This site on the bacterial preprotein translocase subunit SecD poses a mixed chemical problem. Greasy side chains lie alongside charged ones and exposed stretches of backbone, so a binder has to cover the nonpolar surface while finding partners for the polar groups it takes away from water. Here a 63-residue helical minibinder attempts the job.

Target sequence: MKASDILPDDVNSTYFAGLNVRKGTVAAFLHNARTWSESTSEEERAKAERDIIESLPALRALGLFDVLAIKDARLCALVNAH

Starting binder: SKTIRDYADDLFEILADGARDYIKSAVEEAAEEAEEEDDDDDDDDIFDEAVLRGIARYRASKS

Computed backbone of the complex, before any changes:
Amino acid sequence: MKASDILPDDVNSTYFAGLNVRKGTVAAFLHNARTWSESTSEEERAKAERDIIESLPALRALGLFDVLAIKDARLCALVNAH
Amino acid sequence: SKTIRDYADDLFEILADGARDYIKSAVEEAAEEAEEEDDDDDDDDIFDEAVLRGIARYRASKS
């Protein structure tokens, strides 16, 4: 058995604390964050905002924000408010 | 349409510091392995797995 076959004890769930953390979750967040920050369409920004908010439990279960900081102050405020 | 390296560029434009070097190294390893395979599987899946591996490596380095 290799170390790569064993998850750390604090991430011992395939679904990370019972959430369905699917492949593509981080990639989707990056897409939505860019759209929310940069799109000129209010409709696109509103959808991206909702999708970001919906993804936060999964992203937190992964520990993404524990190990990387959000550089953009507006995005950081959004994430911290939810 | 997005490559693993394109996802990494976006990641480090939006998120930085902390475990950056560990995640960057894991993502580059995954990108190199993907190039060796003639496989058009979903690169966002490969990218996410590499991010998780980098996070795990970072946490191990801090334990």

All structures are computed, and each effect on binding is a judgment drawn from a prediction model's view of the interface, not a measurement. Each variant is compared with the parent, the best design so far. Substitutions are always in the binder.

## Isoleucine at 17

The first substitution is D to I at position 17, in the loop after the binder's first helix, where the aspartate only grazes the target's V67 and L68. Predicted binding is reduced, and the model cannot place the variant reliably. A bulky, beta-branched residue may suit the loop's shape poorly, even with greasy neighbors on offer.

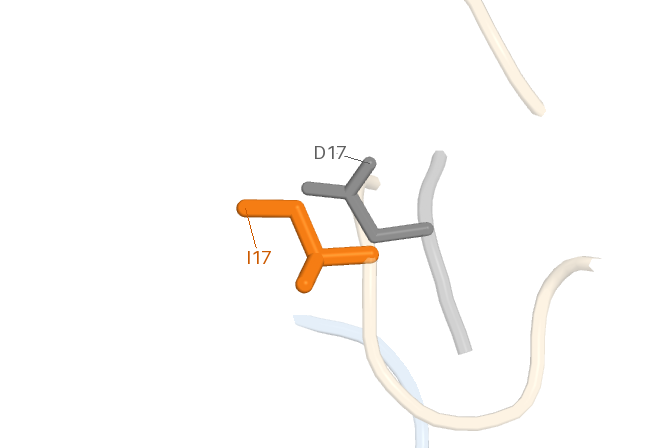
D to I at position 17, with no target residue near enough to draw; close-ups show the old side chain in gray, the new in orange and target residues in blue. The close-ups each come from a single predicted structure, whose polar contacts are dashed; the text counts only contacts that most of the models share.

## Glutamate at 10

In the first helix, D10 rests against the target's L30 and forms a salt bridge with its R34. With D to E at position 10, predicted binding is essentially unchanged. The longer glutamate keeps the bridge and leans on R34 in place of L30, so either acid seems able to serve.

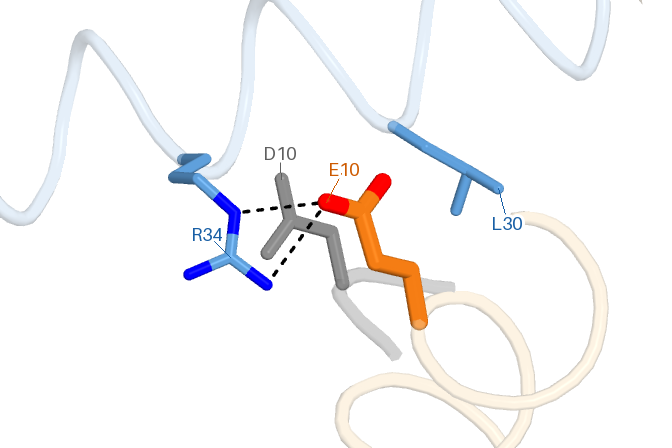
D to E at position 10, with target L30 and R34.

## Leucine at 44

This variant has D to L at position 44, a residue of the third helix that brushes the target's G24 and A27. Computed binding stays about level. The leucine only skims A27, apparently finding little surface to bury. Elsewhere, binder V51 meets target V26, while binder K2 comes near the similarly charged R34.

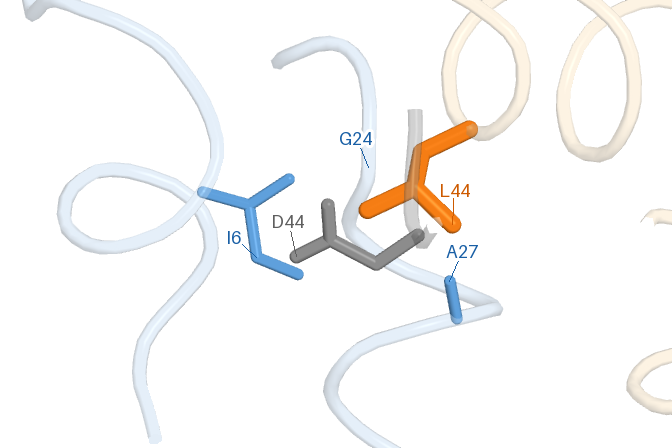
D to L at position 44, with target I6, G24 and A27.

## Tyrosine at 18

Binder G18, in the loop, makes only faint contact with the target's V67. Changing G to Y at position 18 is predicted to impair binding severely, and no trustworthy pose emerges. The loop may have no room for a ring, or may need a backbone conformation that comes easily only to glycine.

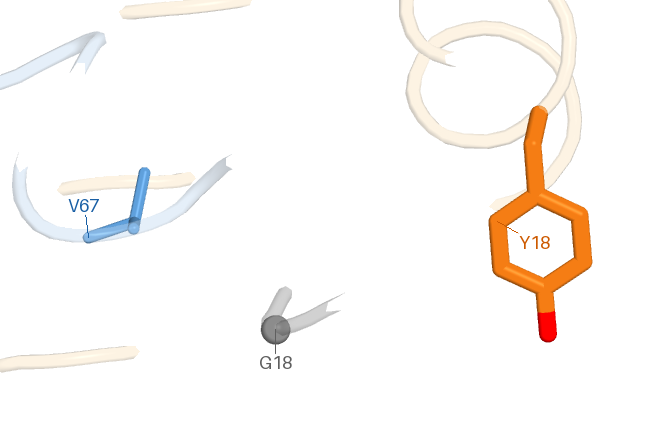
G to Y at position 18, overlaid on the parent's pose, with target V67.

## Positions 45, 48 and 51

Three substitutions enter the third helix together: D to P at position 45, D to N at position 48 and V to A at position 51. In the parent, D45 lies against the target's K23, and V51 just reaches its L64. D48 nestles against target G24 and V26 and hydrogen bonds to the backbone from G24 through A27.

Computed binding drops sharply, leaving the pose uncertain. Proline could distort the helix, asparagine lacks the aspartate's charge, and alanine offers less bulk, but their effects cannot be separated.

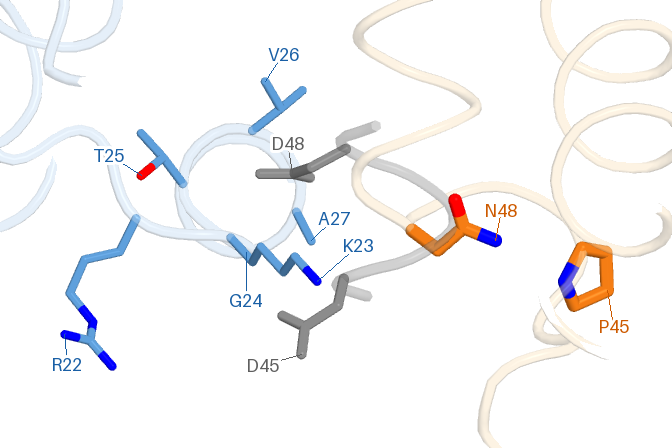
D to N at position 48 and D to P at position 45, overlaid on the parent's pose, with target R22 through A27.

## Leucine at 14

Binder I14 touches the target's L30 with its side chain and hydrogen bonds to target K71, backbone to backbone. The substitution I to L at position 14 makes little difference to predicted binding. Leucine gives up the L30 contact but keeps the hydrogen bond, which suggests that this bit of packing is dispensable.

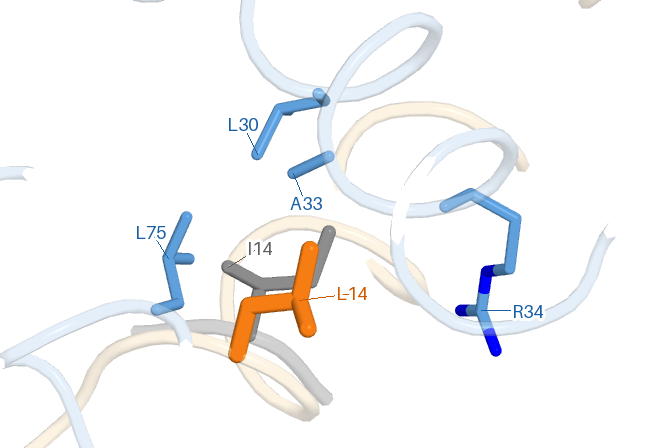
I to L at position 14, with target L30, A33, R34 and L75.

## Lysine at 48

Next comes D to K at position 48, alone, replacing the aspartate that hydrogen bonds to the target's backbone from G24 through A27. Predicted binding is greatly reduced, and the model finds no convincing placement.

That stretch leads into a target helix. The first turn of a helix has unpaired backbone NH groups and a partial positive charge, which a short carboxylate suits well. Lysine's long, positive side chain cannot accept those hydrogen bonds, a likely reason for the loss.

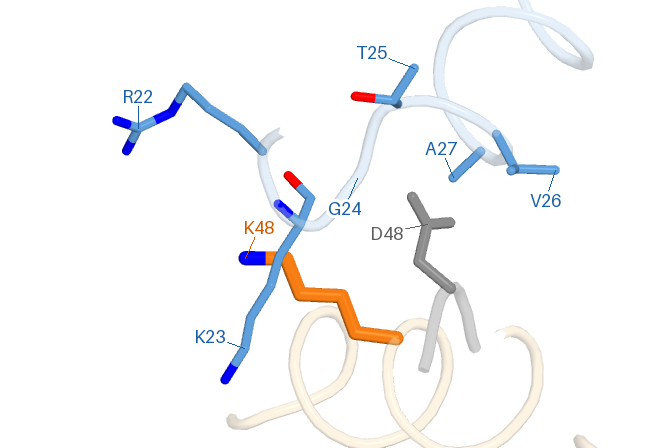
D to K at position 48, overlaid on the parent's pose, with target R22 through A27.

## Positions 7, 14 and 15

This variant combines Y to F at position 7, I to V at position 14 and L to E at position 15. The original Y7 sits on the target's A27, I14 contacts its L30 and K71, and L15 lies among its L64, F65, L68 and I70.

Computed binding goes down, with no dependable pose to inspect. Putting a charge into the greasy surroundings of position 15 is a plausible cause, although the other two changes may contribute.

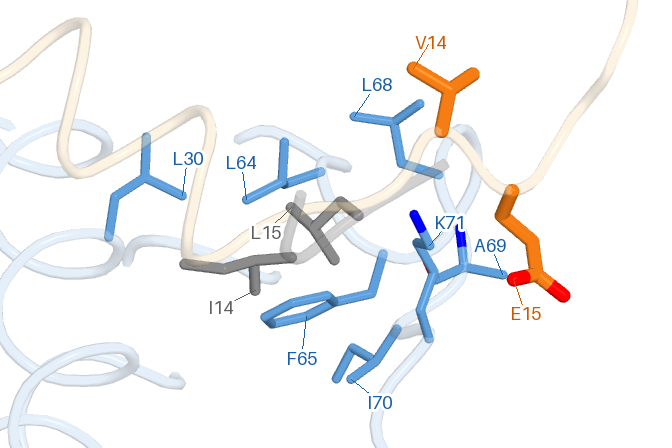
L to E at position 15 and I to V at position 14, overlaid on the parent's pose, with target residues including L30, L64, F65, L68 and I70.

## Glycine at 17

The loop aspartate that grazes the target's V67 and L68 changes again, this time D to G at position 17. The substitution is predicted to improve binding greatly, and this variant becomes the parent.

Glycine itself makes no more than the same light contacts, but its neighbors shift. Binder F12 now meets target L68 and binder E13 forms a backbone hydrogen bond with target K71, while the backbone bond from binder A19 to target V67 disappears. Given the result with isoleucine, the likely benefit is backbone freedom that lets the loop settle against the target.

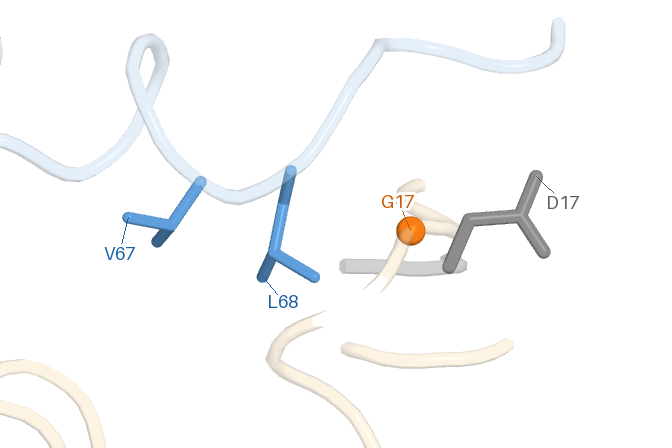
D to G at position 17, with target V67 and L68.

## Aspartate at 22

Binder Y22, in the second helix, has no lasting contact with the target. After Y to D at position 22, computed binding hardly moves. The aspartate also stays clear of the target, which probably explains why so drastic a change in chemistry is tolerated.

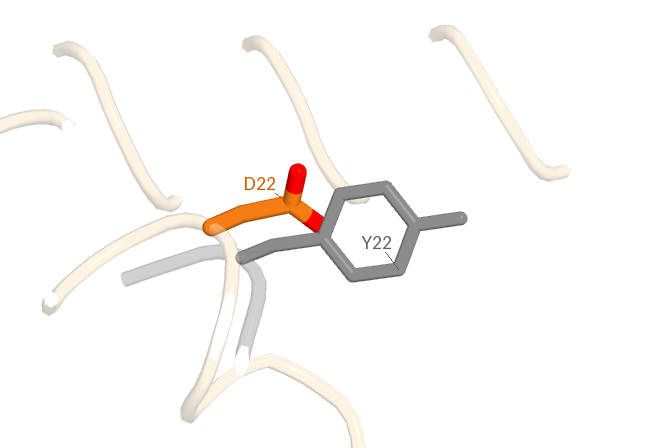
Y to D at position 22, with no target residue near enough to draw.

## Alanine at 44

In the current parent, D44 rests on the target's G24. With D to A at position 44, computed binding goes up, and the alanine is carried forward. It touches target G24 and A27 only lightly, so added contact does not explain the gain. Since leucine also removed the charge and brought no benefit, alanine's small size or its preference for helices may be what helps.

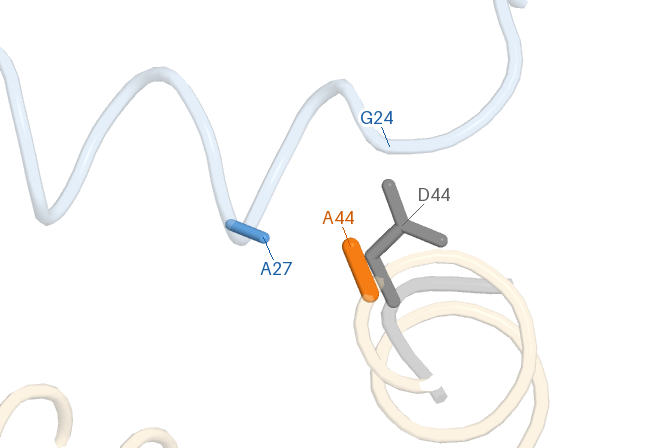
D to A at position 44, with target G24 and A27.

## Positions 20, 49 and 59

Here the substitutions are R to G at position 20, E to R at position 49 and R to L at position 59. Beforehand, R20 skims the target's L68, E49 has no regular partner, and R59 forms a salt bridge with target D66.

Predicted binding is about the same, so the parent stays. G20 still skims L68, R49 approaches the target's positive K23, and L59 trades the salt bridge for contact with target V67. Binder F12 and L15 lose touch with target L68 and A69, respectively. The bridge appears replaceable, though gains and losses could be canceling.

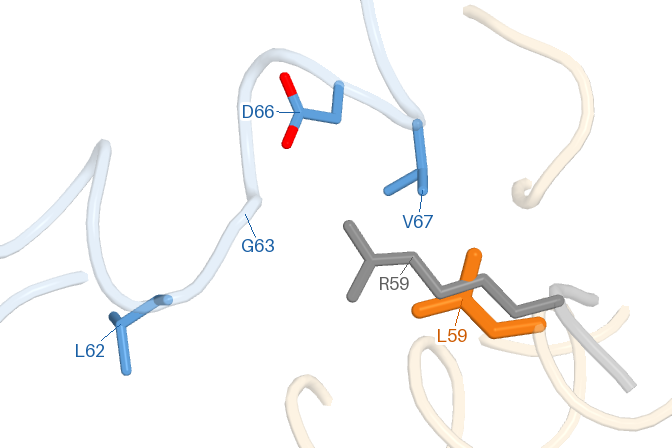
R to L at position 59, with target L62, G63, D66 and V67.

## Isoleucine at 47

From the third helix, binder F47 spreads across the target's V26, A27 and L30. When this becomes F to I at position 47, computed binding falls steeply. Isoleucine reaches only A27, and nearby packing rearranges, with binder F12 leaving target L68 and binder L15 leaving target F65. The patch seems to need the breadth of the ring as well as its greasiness.

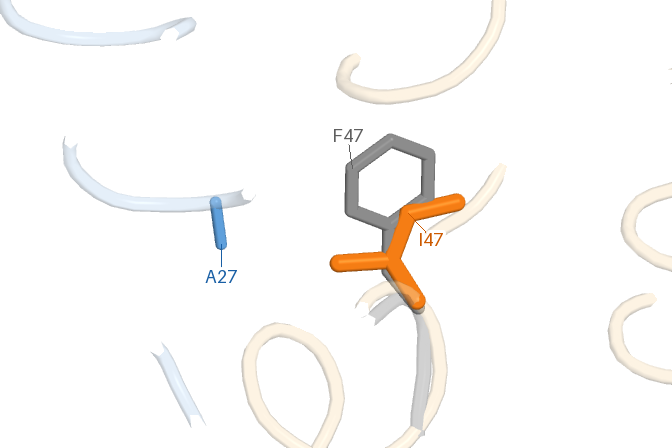
F to I at position 47, with the parent overlaid on the variant's pose and target A27 drawn.

## Phenylalanine at 55

Farther along that helix, I55 lies against the target's L64 and V67. The change I to F at position 55 is predicted to impair binding substantially. The ring keeps V67 but exchanges L64 for target L62 and G63. Binder L15 also loses target F65 and A69, and binder F12 loses L68. The extra bulk probably nudges the binder out of its seat.

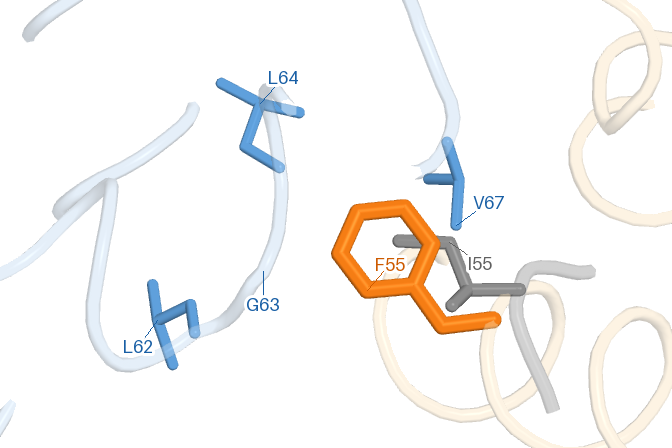
I to F at position 55, with target L62, G63, L64 and V67.

## Positions 41, 49 and 52

This variant carries D to E at position 41, E to R at position 49 and L to I at position 52. Neither D41, in a loop, nor E49 engages the target consistently, while L52 contacts its L62.

Predicted binding is improved, and all three substitutions pass into the new parent. E41 and R49 remain without steady partners, and I52 still meets L62. The contacts offer no explanation, and no single change can take the credit.

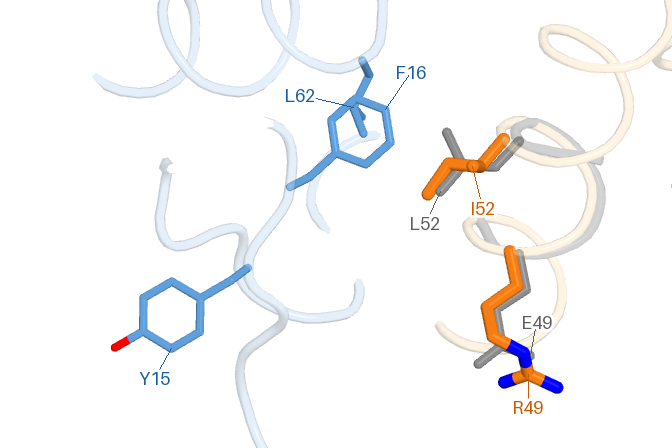
L to I at position 52 and E to R at position 49, with target Y15, F16 and L62.

## Valine at 15

Binder L15 now touches the target's L64, F65, L68, A69 and I70. With L to V at position 15, predicted binding is much reduced. Valine retains L68, A69 and I70 but falls short of L64 and F65, and binder F12 slips off L68. Leucine's extra reach appears necessary to fill this hydrophobic pocket.

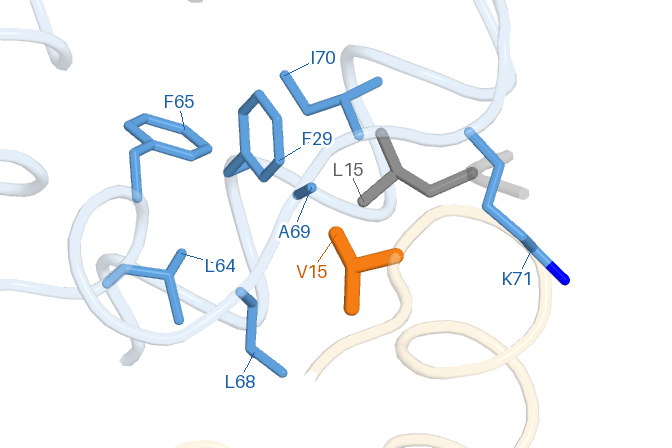
L to V at position 15, with target residues including L64, F65, L68, A69 and I70.

## Aspartate at 7

The next substitution is Y to D at position 7, where the tyrosine covers the target's A27. Computed binding goes down a long way. Aspartate leaves A27 and only brushes target L30. Binder L15 also loses target F65, and binder D45 loses a hydrogen bond to the backbone of target G24. A small, charged residue is probably a poor cover for this nonpolar surface.

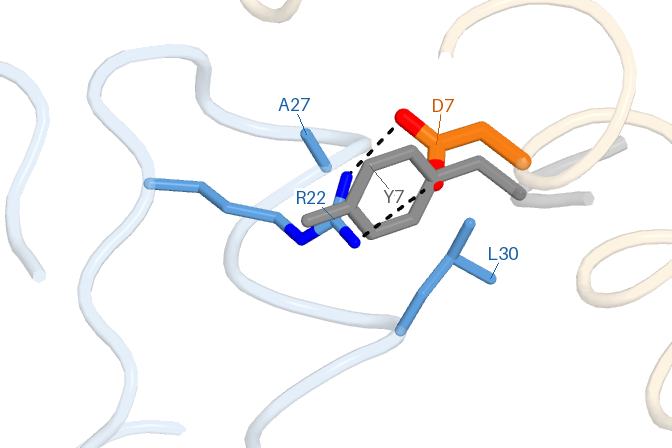
Y to D at position 7, with target R22, A27 and L30.

## Valine at 55

The isoleucine that contacts the target's L64 and V67 is shortened by I to V at position 55. Predicted binding is effectively unchanged. Valine holds on to V67 alone, which seems sufficient. Together with the phenylalanine variant, this suggests that the position tolerates shrinking better than enlarging.

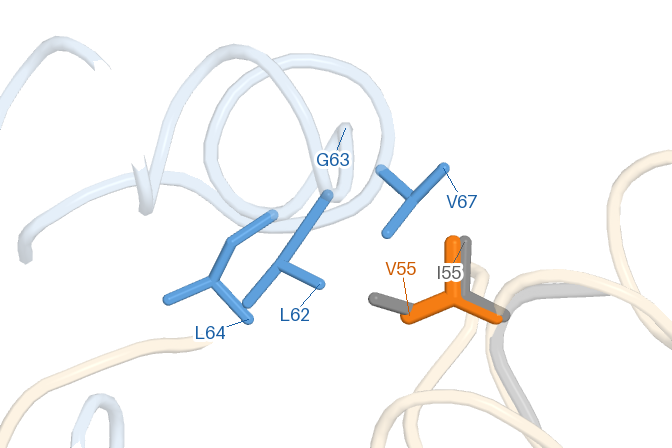
I to V at position 55, with target L62, G63, L64 and V67.

## Methionine at 13

Binder E13, in the first helix, forms a salt bridge with the target's R34. Swapping E to M at position 13 leaves computed binding about where it was, and the parent is retained. Methionine just touches target K71, and binder A19 regains its backbone bond with target V67. The lost bridge may matter little because binder D10 still pairs with R34.

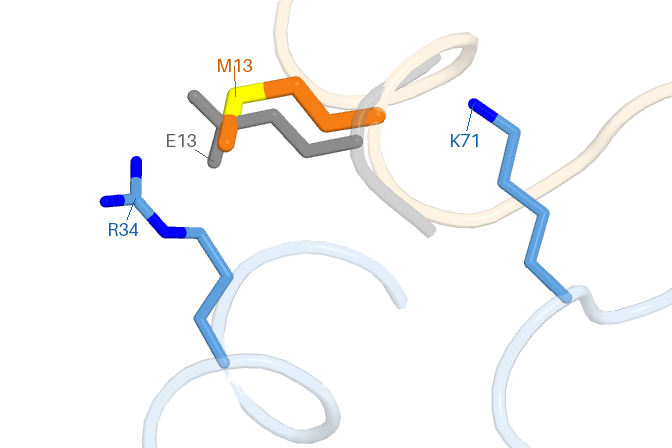
E to M at position 13, with target R34 and K71.

## What the target wants

The best design has G17, E41, A44, R49 and I52. Its modelled interface is confident, and its predicted binding is far better than that of the starting binder.

Final binder: SKTIRDYADDLFEILAGGARDYIKSAVEEAAEEAEEEDDDEDDADIFDRAVIRGIARYRASKS

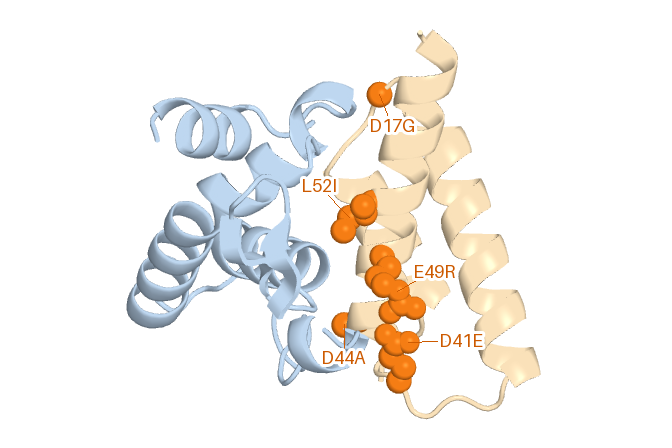
The final complex, with the target in pale blue, the binder in pale orange and side chains that differ from the start as orange spheres.

The predictions favor nonpolar side chains of well-matched size. Binder position 15 wants leucine's reach toward the target's L64 and F65, position 47 a broad ring over its V26, A27 and L30, and position 7 a residue like tyrosine over A27. Position 55 takes isoleucine or valine against target V67.

Among polar contacts, they favor keeping binder D48 at the start of the target helix, along with the backbone hydrogen bonds from binder positions 14 and 16 to target K71 and A69. The salt bridges look more negotiable: position 10 accepts either acid, and those from positions 13 and 59 were each lost in variants with little predicted cost.

They also favor glycines at binder positions 17 and 18 and a small residue at 44. The things to avoid are bulk at those loop glycines, a ring at 55, smaller side chains at 15 and 47, an acid at 7 and a positive charge at 48.